# Mutations at the interface of a minibinder with the toxin RelE

Target, the bacterial addiction module toxin RelE: MRVFVNKQFRRFSNENAISDDSLCKAVHEISIGLIHANLGGGIYKQRIARKGQGKSGGFRTIIFFKAHKTAFFILGFAKNAQDNLERNEVAGLKDLAGRMLSYDEKIIAIAVKDGALEEISCEQDVS

Starting design, a 64-residue minibinder: EDEDLEILRRLLKIILEAYKSNPSGFRRLFAVFADFFKIVEALTDDSEEVREFRRLYDELKRRQ

Computed backbone of the complex, before any changes:
């Protein structure tokens, strides 16, 4: 399972002190069926707890996910930010998810080399 | 390639519709468009259509 962030999401995660381990946990939760919201088309909205926070109210993220293949972190919502997506926003994201989740390894490698995507290392434990 | 450009065109239509009626939607969709456009630029040879997307990206960025 390969996990990627785009440039805007990396900036969001850095600004909010979200670790790569927290991102990997969110992908793992989807993979084992602990889904916070399924928007359809491979699009999930998942919570990411702040490290050192004992309570709910962490960040919400939009993840494009295809089991046994890839996950892409696309959008983050600041704490207290409105995170409801309108119908046309979801439609546009579904178009994008359909394309990005279909990318083969050659396309992904080009995007990573160019810096448009960044791969993160997640501890592998699926078998 | 042609699929990537077609998706950019559809996203752009949605962004322009959100510009005046949904400011938070505009900002979210623009961020998504910007990131996807970087991927498309990495995959696509320079062309008039790619340059036109670049000009529009720059214009929309100023309106943020």

In the starting complex, binder helix 1 lay along the target's helical stretch from Asn88 to Arg99 and reached Tyr103. Binder helix 2 covered a largely nonpolar surface that included target Leu75, Leu93, Leu96, Ile107 and Leu117, with Asn6 and Gln8 at its edge. All structures and outcomes here came from a predictive model, not from measurement, and real binding may differ. Each candidate was made by mutating the baseline, the best design up to that point, and was compared with it.

## S24N/F36R/L43M

The first candidate altered binder helix 2. Ser24 had no steady target contact, Phe36 rested on target Leu96, and Leu43 lay against target Ile107 and Ile110. It ranked far worse than the starting design, which remained the baseline. The model could not place it reliably on the target. Putting a charged arginine against a leucine was a plausible cause, although the mutations were not tested separately.

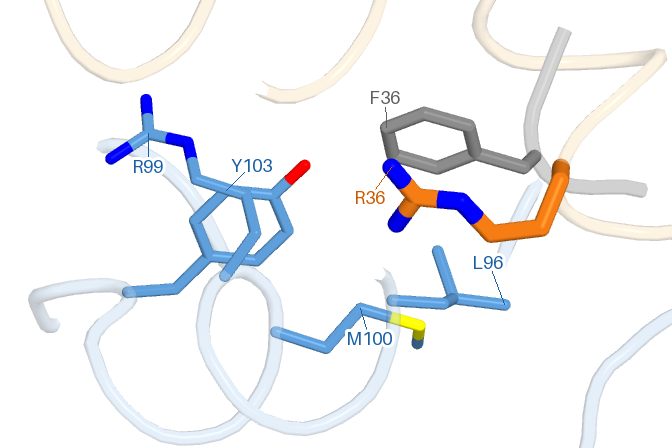
F36R laid onto the earlier design's pose, with the old side chain in gray, the new one in orange and target Leu96, Arg99, Met100 and Tyr103 in blue. The close-ups each come from a single predicted structure, whose polar contacts are dashed; the text counts only contacts that most of the models share.

## D4A

Asp4, in binder helix 1, formed a salt bridge with target Arg99 and a hydrogen bond with target Tyr103. With alanine in its place, computed binding fell sharply, and the mutation was dropped. Ala4 only grazed Arg99. Binder Phe36 gained contact with that arginine, while binder Lys38 lost target Lys7. A methyl group cannot form hydrogen bonds, so the result suggested that position 4 needed a polar side chain.

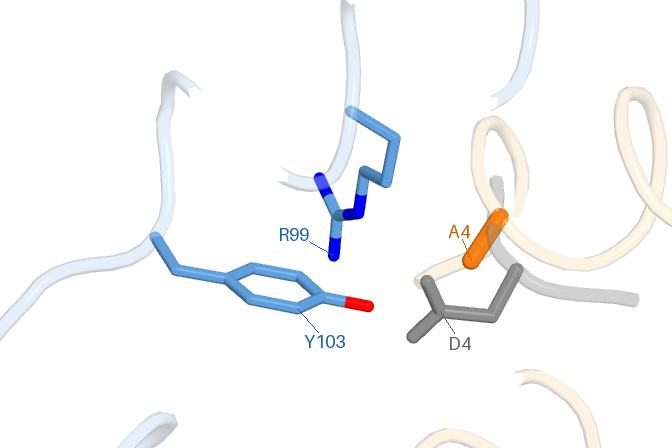
D4A beside target Arg99 and Tyr103.

## D4E/D35E/I39E

Glutamate replaced binder Asp4, the partner of target Arg99 and Tyr103, and two residues of helix 2. Of these, Asp35 hydrogen-bonded to target Asn6 and the Gln8 backbone, and Ile39 sat against target Tyr103, Ala116 and Leu117. The candidate was predicted to bind far worse and was discarded. No dependable pose emerged. A carboxylate at the mostly nonpolar site of Ile39 may have been costly, but either lengthened acid could also have contributed.

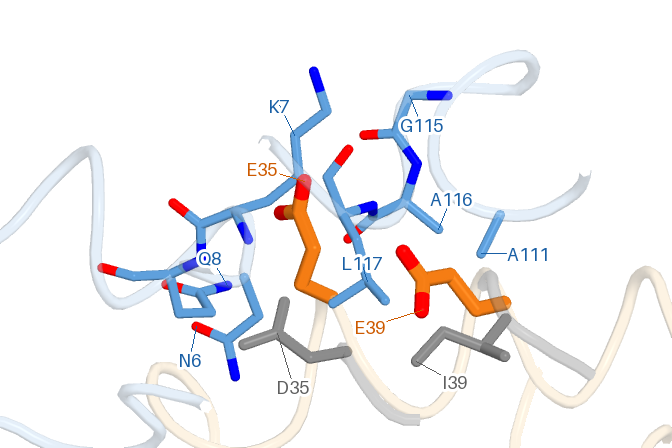
I39E and D35E laid onto the earlier design's pose, near target Asn6, Gln8, Ala116 and Leu117.

## F36Y

This mutation added a hydroxyl to binder Phe36, which contacted target Leu96. The ranking was essentially unchanged, and the baseline stood. Tyr36 kept the Leu96 contact, and binder Asp4 gained packing against target Arg99. The ring shared by both residues probably supplied what this site needed.

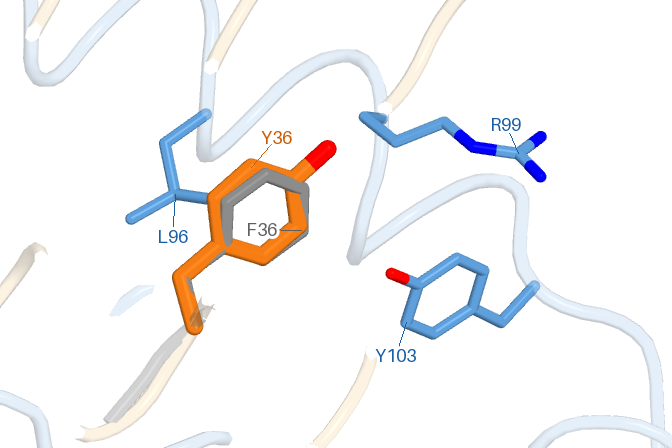
F36Y with target Leu96, Arg99 and Tyr103.

## E3P/D4N

Near the start of binder helix 1, Glu3 and Asp4 both formed salt bridges with target Arg99, and Asp4 also hydrogen-bonded to target Tyr103. Computed binding went up when both were replaced, making this candidate the baseline. Pro3 lay against Arg99, and Asn4 hydrogen-bonded to Arg99 and Tyr103. Read alongside D4A, this suggested that hydrogen bonding mattered more than charge at position 4. Proline is also well tolerated in the first turn of a helix, but neither mutation could be credited alone.

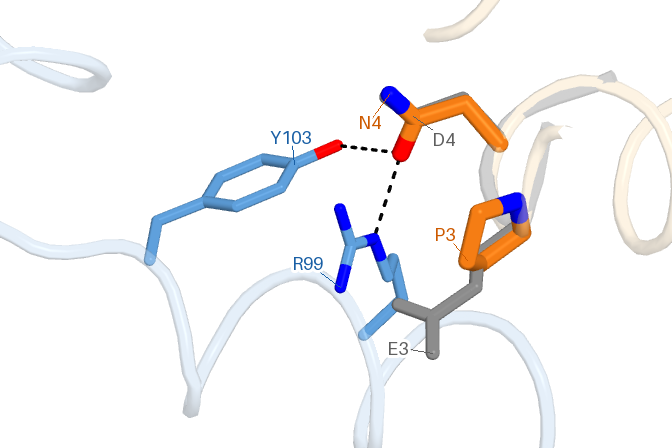
D4N and E3P next to target Arg99 and Tyr103.

## I14V

Binder Ile14, farther along helix 1, touched target Asn88. Shortening it to valine left the ranking about level, so isoleucine stayed. Val14 still reached Asn88, which suggested that the extra carbon of isoleucine contributed little.

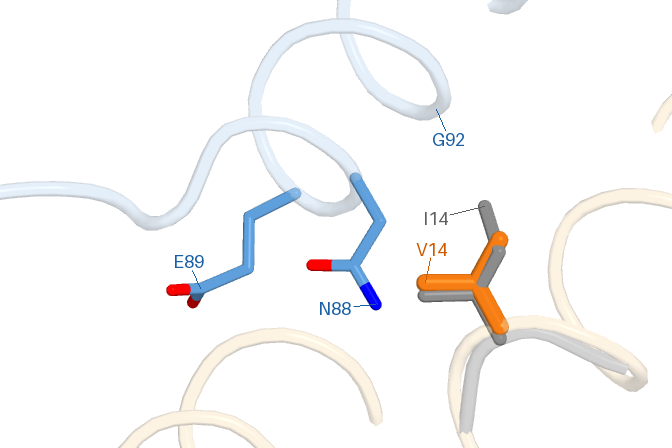
I14V facing target Asn88, Glu89 and Gly92.

## N4H/F36Y/I39F

In the baseline, binder Asn4 hydrogen-bonded to target Arg99 and Tyr103, Phe36 contacted target Leu96, and Ile39 fitted against target Ala111, Ala116 and Leu117. This candidate ranked far worse and was rejected. Its position on the target was uncertain. Because F36Y alone had been neutral, suspicion fell on the other mutations: histidine may not have reproduced the hydrogen bonds of asparagine, or phenylalanine may have been too bulky at position 39.

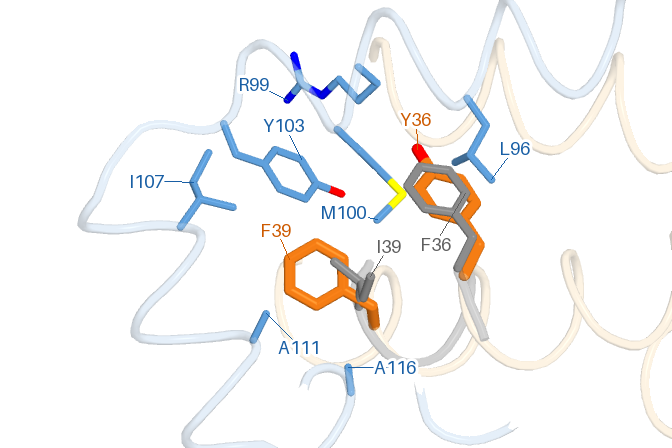
I39F and F36Y with target Leu96, Tyr103, Ala111 and Ala116.

## R10I

Arg10, in binder helix 1, formed a salt bridge with target Asp95. The isoleucine variant was predicted to bind better and became the baseline. Ile10 lay against Asp95, and binder Phe36 gained contact with target Met100. An exposed salt bridge often contributes little because water competes for both charges, and a compact nonpolar side chain may have fitted this target helix more snugly than the long, flexible arginine.

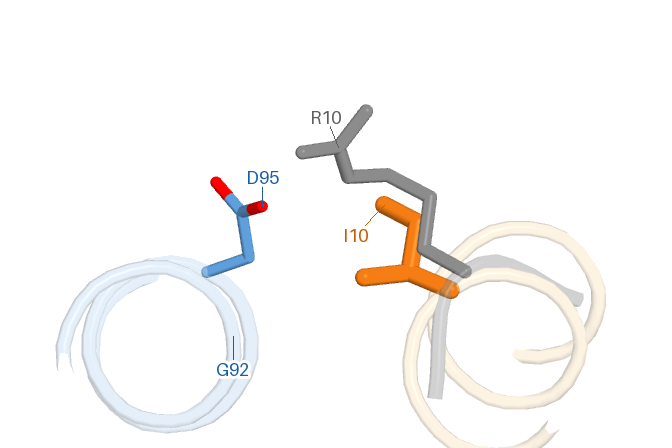
R10I opposite target Gly92 and Asp95.

## I7V

Binder Ile7 sat in helix 1 against target Asp95, Leu96 and Arg99. Valine made no appreciable difference to computed binding and was not adopted. It kept the same partners, although binder Phe36 lost target Met100. Either branched side chain appeared able to cover this spot.

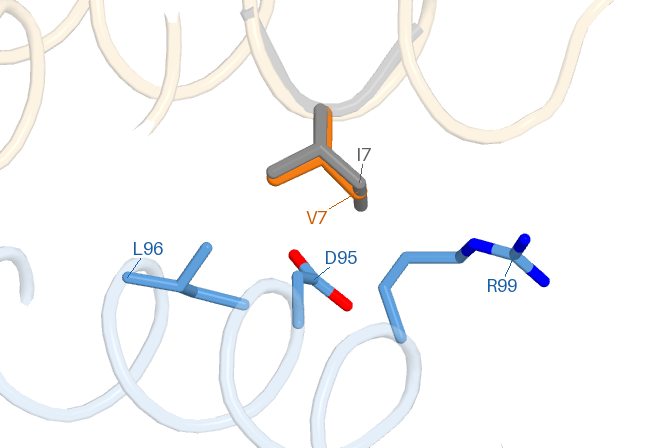
I7V among target Asp95, Leu96 and Arg99.

## I7V/D35E/F36L

Here the change at binder Ile7, which touched target Asp95, Leu96 and Arg99, was combined with two in helix 2. Asp35 hydrogen-bonded to target Asn6 and the Gln8 backbone, and Phe36 covered target Leu96 and Met100. Computed binding dropped steeply, and the baseline was retained. The model found no convincing arrangement of the complex. Since I7V had been tolerated alone, the likelier causes were the longer acid at position 35, the loss of the ring at position 36, or both.

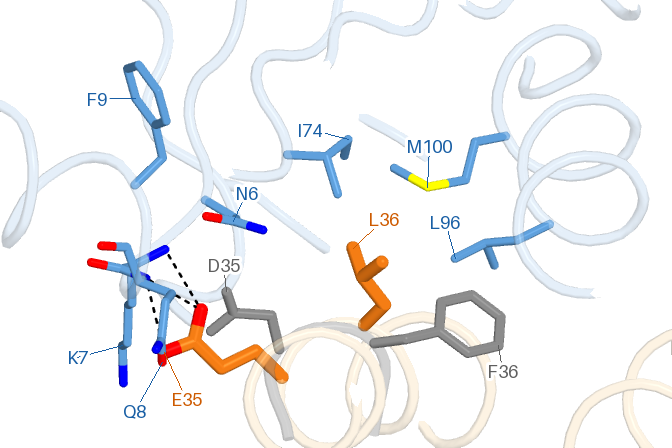
D35E and F36L with target Asn6, Gln8, Leu96 and Met100.

## D35G

This mutation removed the side chain of binder Asp35, which lay against target Asn6 and Gln8 and hydrogen-bonded to both. The candidate ranked better and took over as the baseline. Gly35 hardly touched either residue, and contact with Gln8 passed from binder Ala31 to Ala34. The contacts did not readily explain the gain. Aspartate may have crowded this edge or paid more to shed water than its hydrogen bonds returned, which would also fit the poor ranking of both candidates containing D35E.

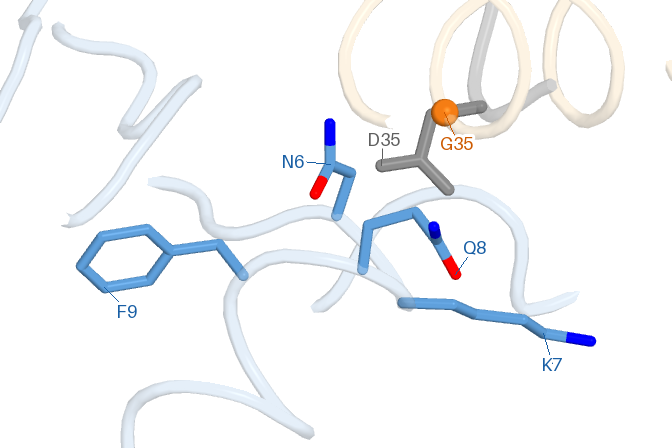
D35G beside target Asn6, Lys7, Gln8 and Phe9.

## L29M/A31T/F36Y

In binder helix 2, Leu29 contacted target Glu89, Ala31 only brushed target Gln8 and Leu75, and Phe36 lay on target Leu96 and Met100. Together the mutations raised computed binding, and all were carried forward. Met29 kept the Glu89 contact, Thr31 settled against Gln8 and Leu75, and Tyr36 added packing and a hydrogen bond with target Tyr103. Binder Leu43 also reached Tyr103, while binder Arg28 lost target Leu85. Threonine may have filled space that alanine left open, but this candidate could not apportion the gain.

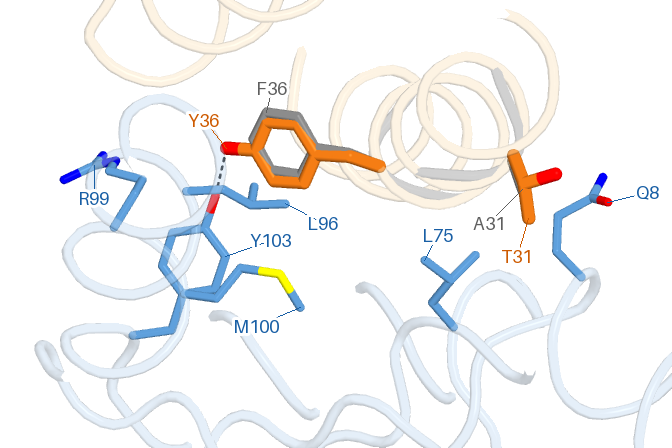
F36Y and A31T with target Gln8, Leu75, Leu96, Met100 and Tyr103.

## I14V/Y36F

Binder Ile14 now touched target Asn88 and Glu89, while Tyr36 contacted target Leu96 and Met100 and hydrogen-bonded to Tyr103. Trimming both gave about the same ranking, and the baseline held. Val14 kept its partners. Phe36 retained Leu96 and Met100, but both it and binder Leu43 lost Tyr103. The new hydrogen bond therefore seemed dispensable.

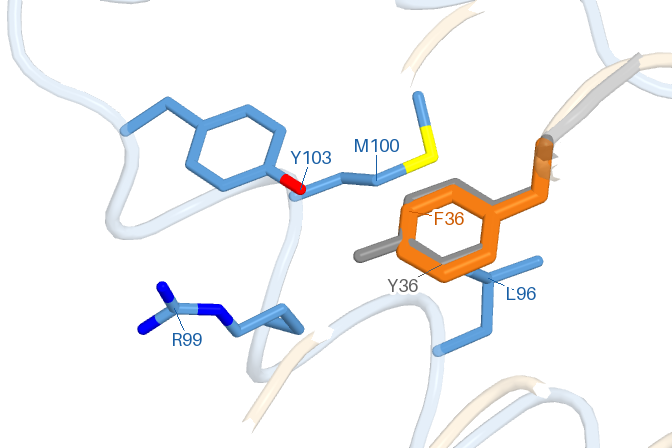
Y36F near target Leu96, Arg99, Met100 and Tyr103.

## I10Y

A tyrosine replaced binder Ile10, which rested on target Asp95. Computed binding went down, so isoleucine was kept. Tyr10 touched target Gly92 as well as Asp95, and binder Leu11 also met Gly92. However, binder Ile7 lost Asp95, and hydrogen bonds disappeared between binder Glu17 and target Asn88 and between binder Tyr36 and target Tyr103. The large ring may have shifted helix 1, consistent with a preference for a compact residue here.

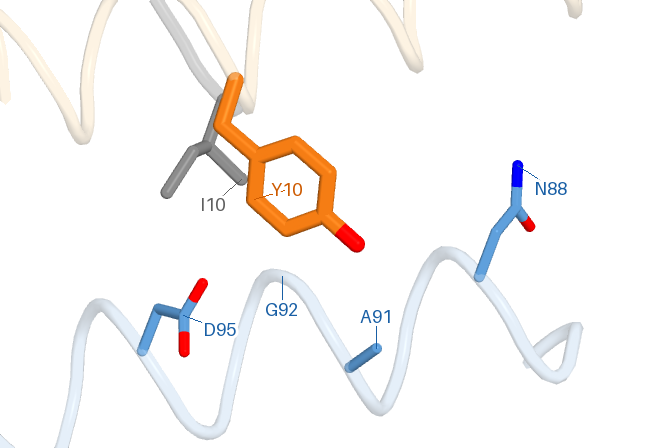
I10Y alongside target Asn88, Ala91, Gly92 and Asp95.

## G25A

Gly25, early in binder helix 2, made only marginal contact with target Glu89. The alanine variant ranked on a par with the baseline and was not retained. Ala25 was likewise barely in contact. Binder Asn22 gained a hydrogen bond to target Glu86, and binder Arg28 gained contact with target Phe77 and Leu85, but these additions brought no evident benefit.

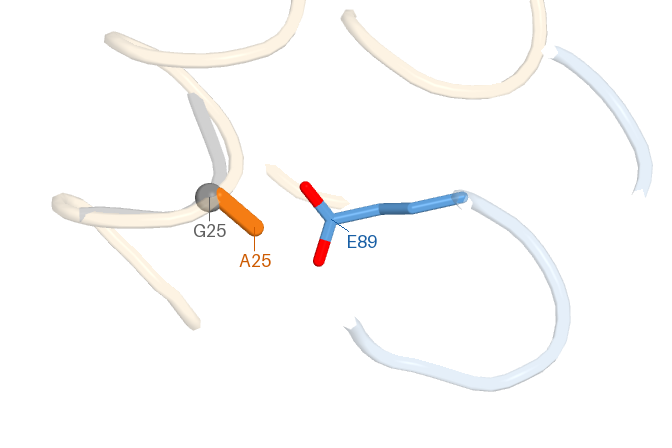
G25A near target Glu89.

## Y36F

This candidate removed only the hydroxyl of binder Tyr36, the residue that touched target Leu96 and Met100 and hydrogen-bonded to Tyr103. Computed binding held steady, and tyrosine remained. Phe36 lost Tyr103 but kept its other partners. The earlier gain from L29M/A31T/F36Y thus probably came from L29M, A31T or the pair.

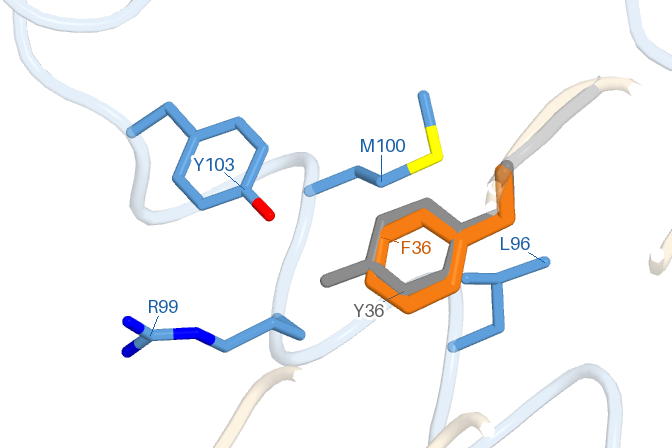
Y36F with target Leu96, Met100 and Tyr103.

## I14V

Binder Ile14, in contact with target Asn88 and Glu89, was shortened alone in the current baseline. No clear change in rank followed, and the mutation was set aside. Val14 touched both residues, again indicating that the smaller side chain sufficed.

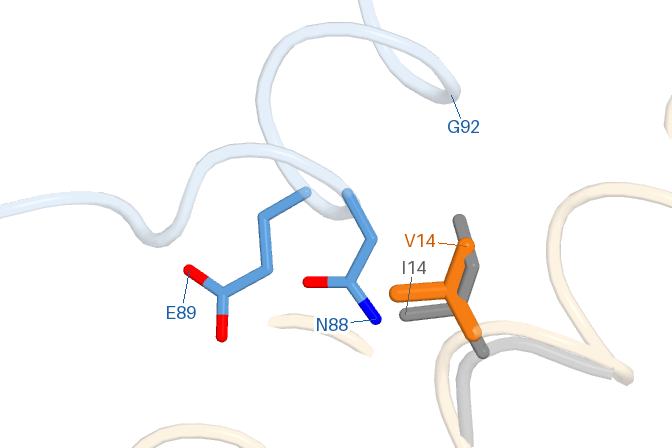
I14V against target Asn88, Glu89 and Gly92.

## I7V/Y36F

Both mutations bordered target Leu96. Binder Ile7 also touched target Asp95 and Arg99, and binder Tyr36 also engaged target Met100 and Tyr103. The candidate was predicted to bind about as well as the baseline, which stayed in place. Val7 preserved its contacts, and Phe36 gave up only Tyr103. Leu96 remained covered, which probably explained the tolerance.

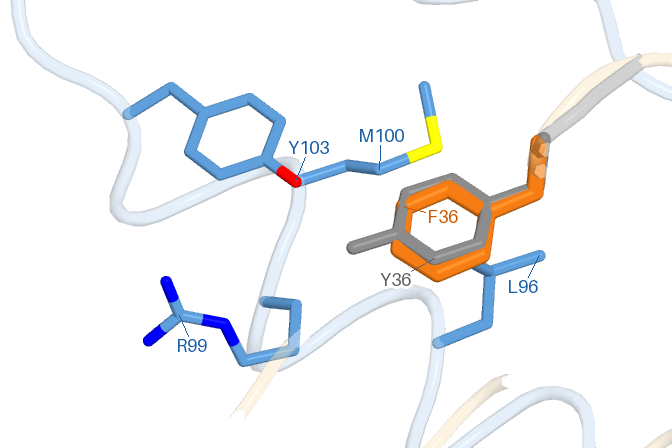
Y36F close to target Leu96, Arg99, Met100 and Tyr103.

## The final design

The best design was the baseline established by L29M/A31T/F36Y, which also carried E3P/D4N, R10I and D35G. It ranked far better than the starting design, and its interface was predicted with confidence.

Final sequence: EDPNLEILRILLKIILEAYKSNPSGFRRMFTVFAGYFKIVEALTDDSEEVREFRRLYDELKRRQ

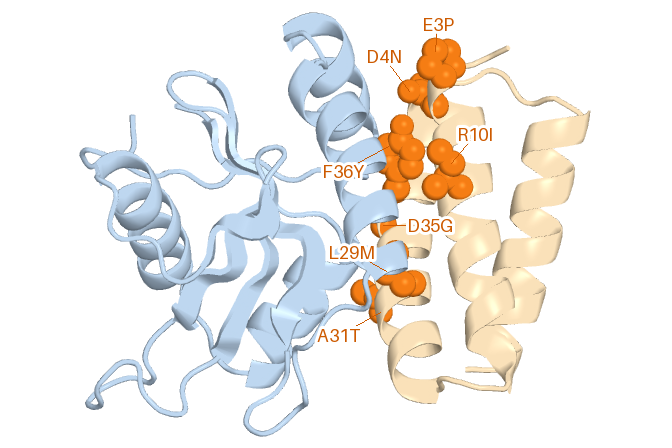
The whole final complex, with the target in pale blue, the binder in pale orange and the side chains that differ from the start as orange spheres.

## What the predictions favored against RelE

On binder helix 1, the predictions favored a short hydrogen-bonding side chain at position 4, facing target Arg99 and Tyr103. Asparagine served well together with Pro3, whereas alanine was strongly disfavored. Position 10, against target Asp95, preferred isoleucine to arginine or tyrosine. Positions 7 and 14, against target Leu96 and Asn88 respectively, accepted isoleucine or valine.

On binder helix 2, either phenylalanine or tyrosine at position 36 covered target Leu96 and Met100. Glycine was favored over aspartate at position 35, beside target Asn6 and Gln8, and Met29 and Thr31 were favored in combination. Binder Val32, Ile39 and Leu43 supplied nonpolar contacts around target Leu93, Leu117 and Ile107, and binder Arg28 paired with target Glu89, although none was tested alone.

The predictions argued for caution with charge at binder positions 36 and 39, leucine at 36, extra bulk at 4 or 39, and glutamate at 35, though each appeared only in combined mutations. Overall, they favored close nonpolar packing and a polar anchor at position 4 over simply keeping salt bridges or adding hydrogen bonds.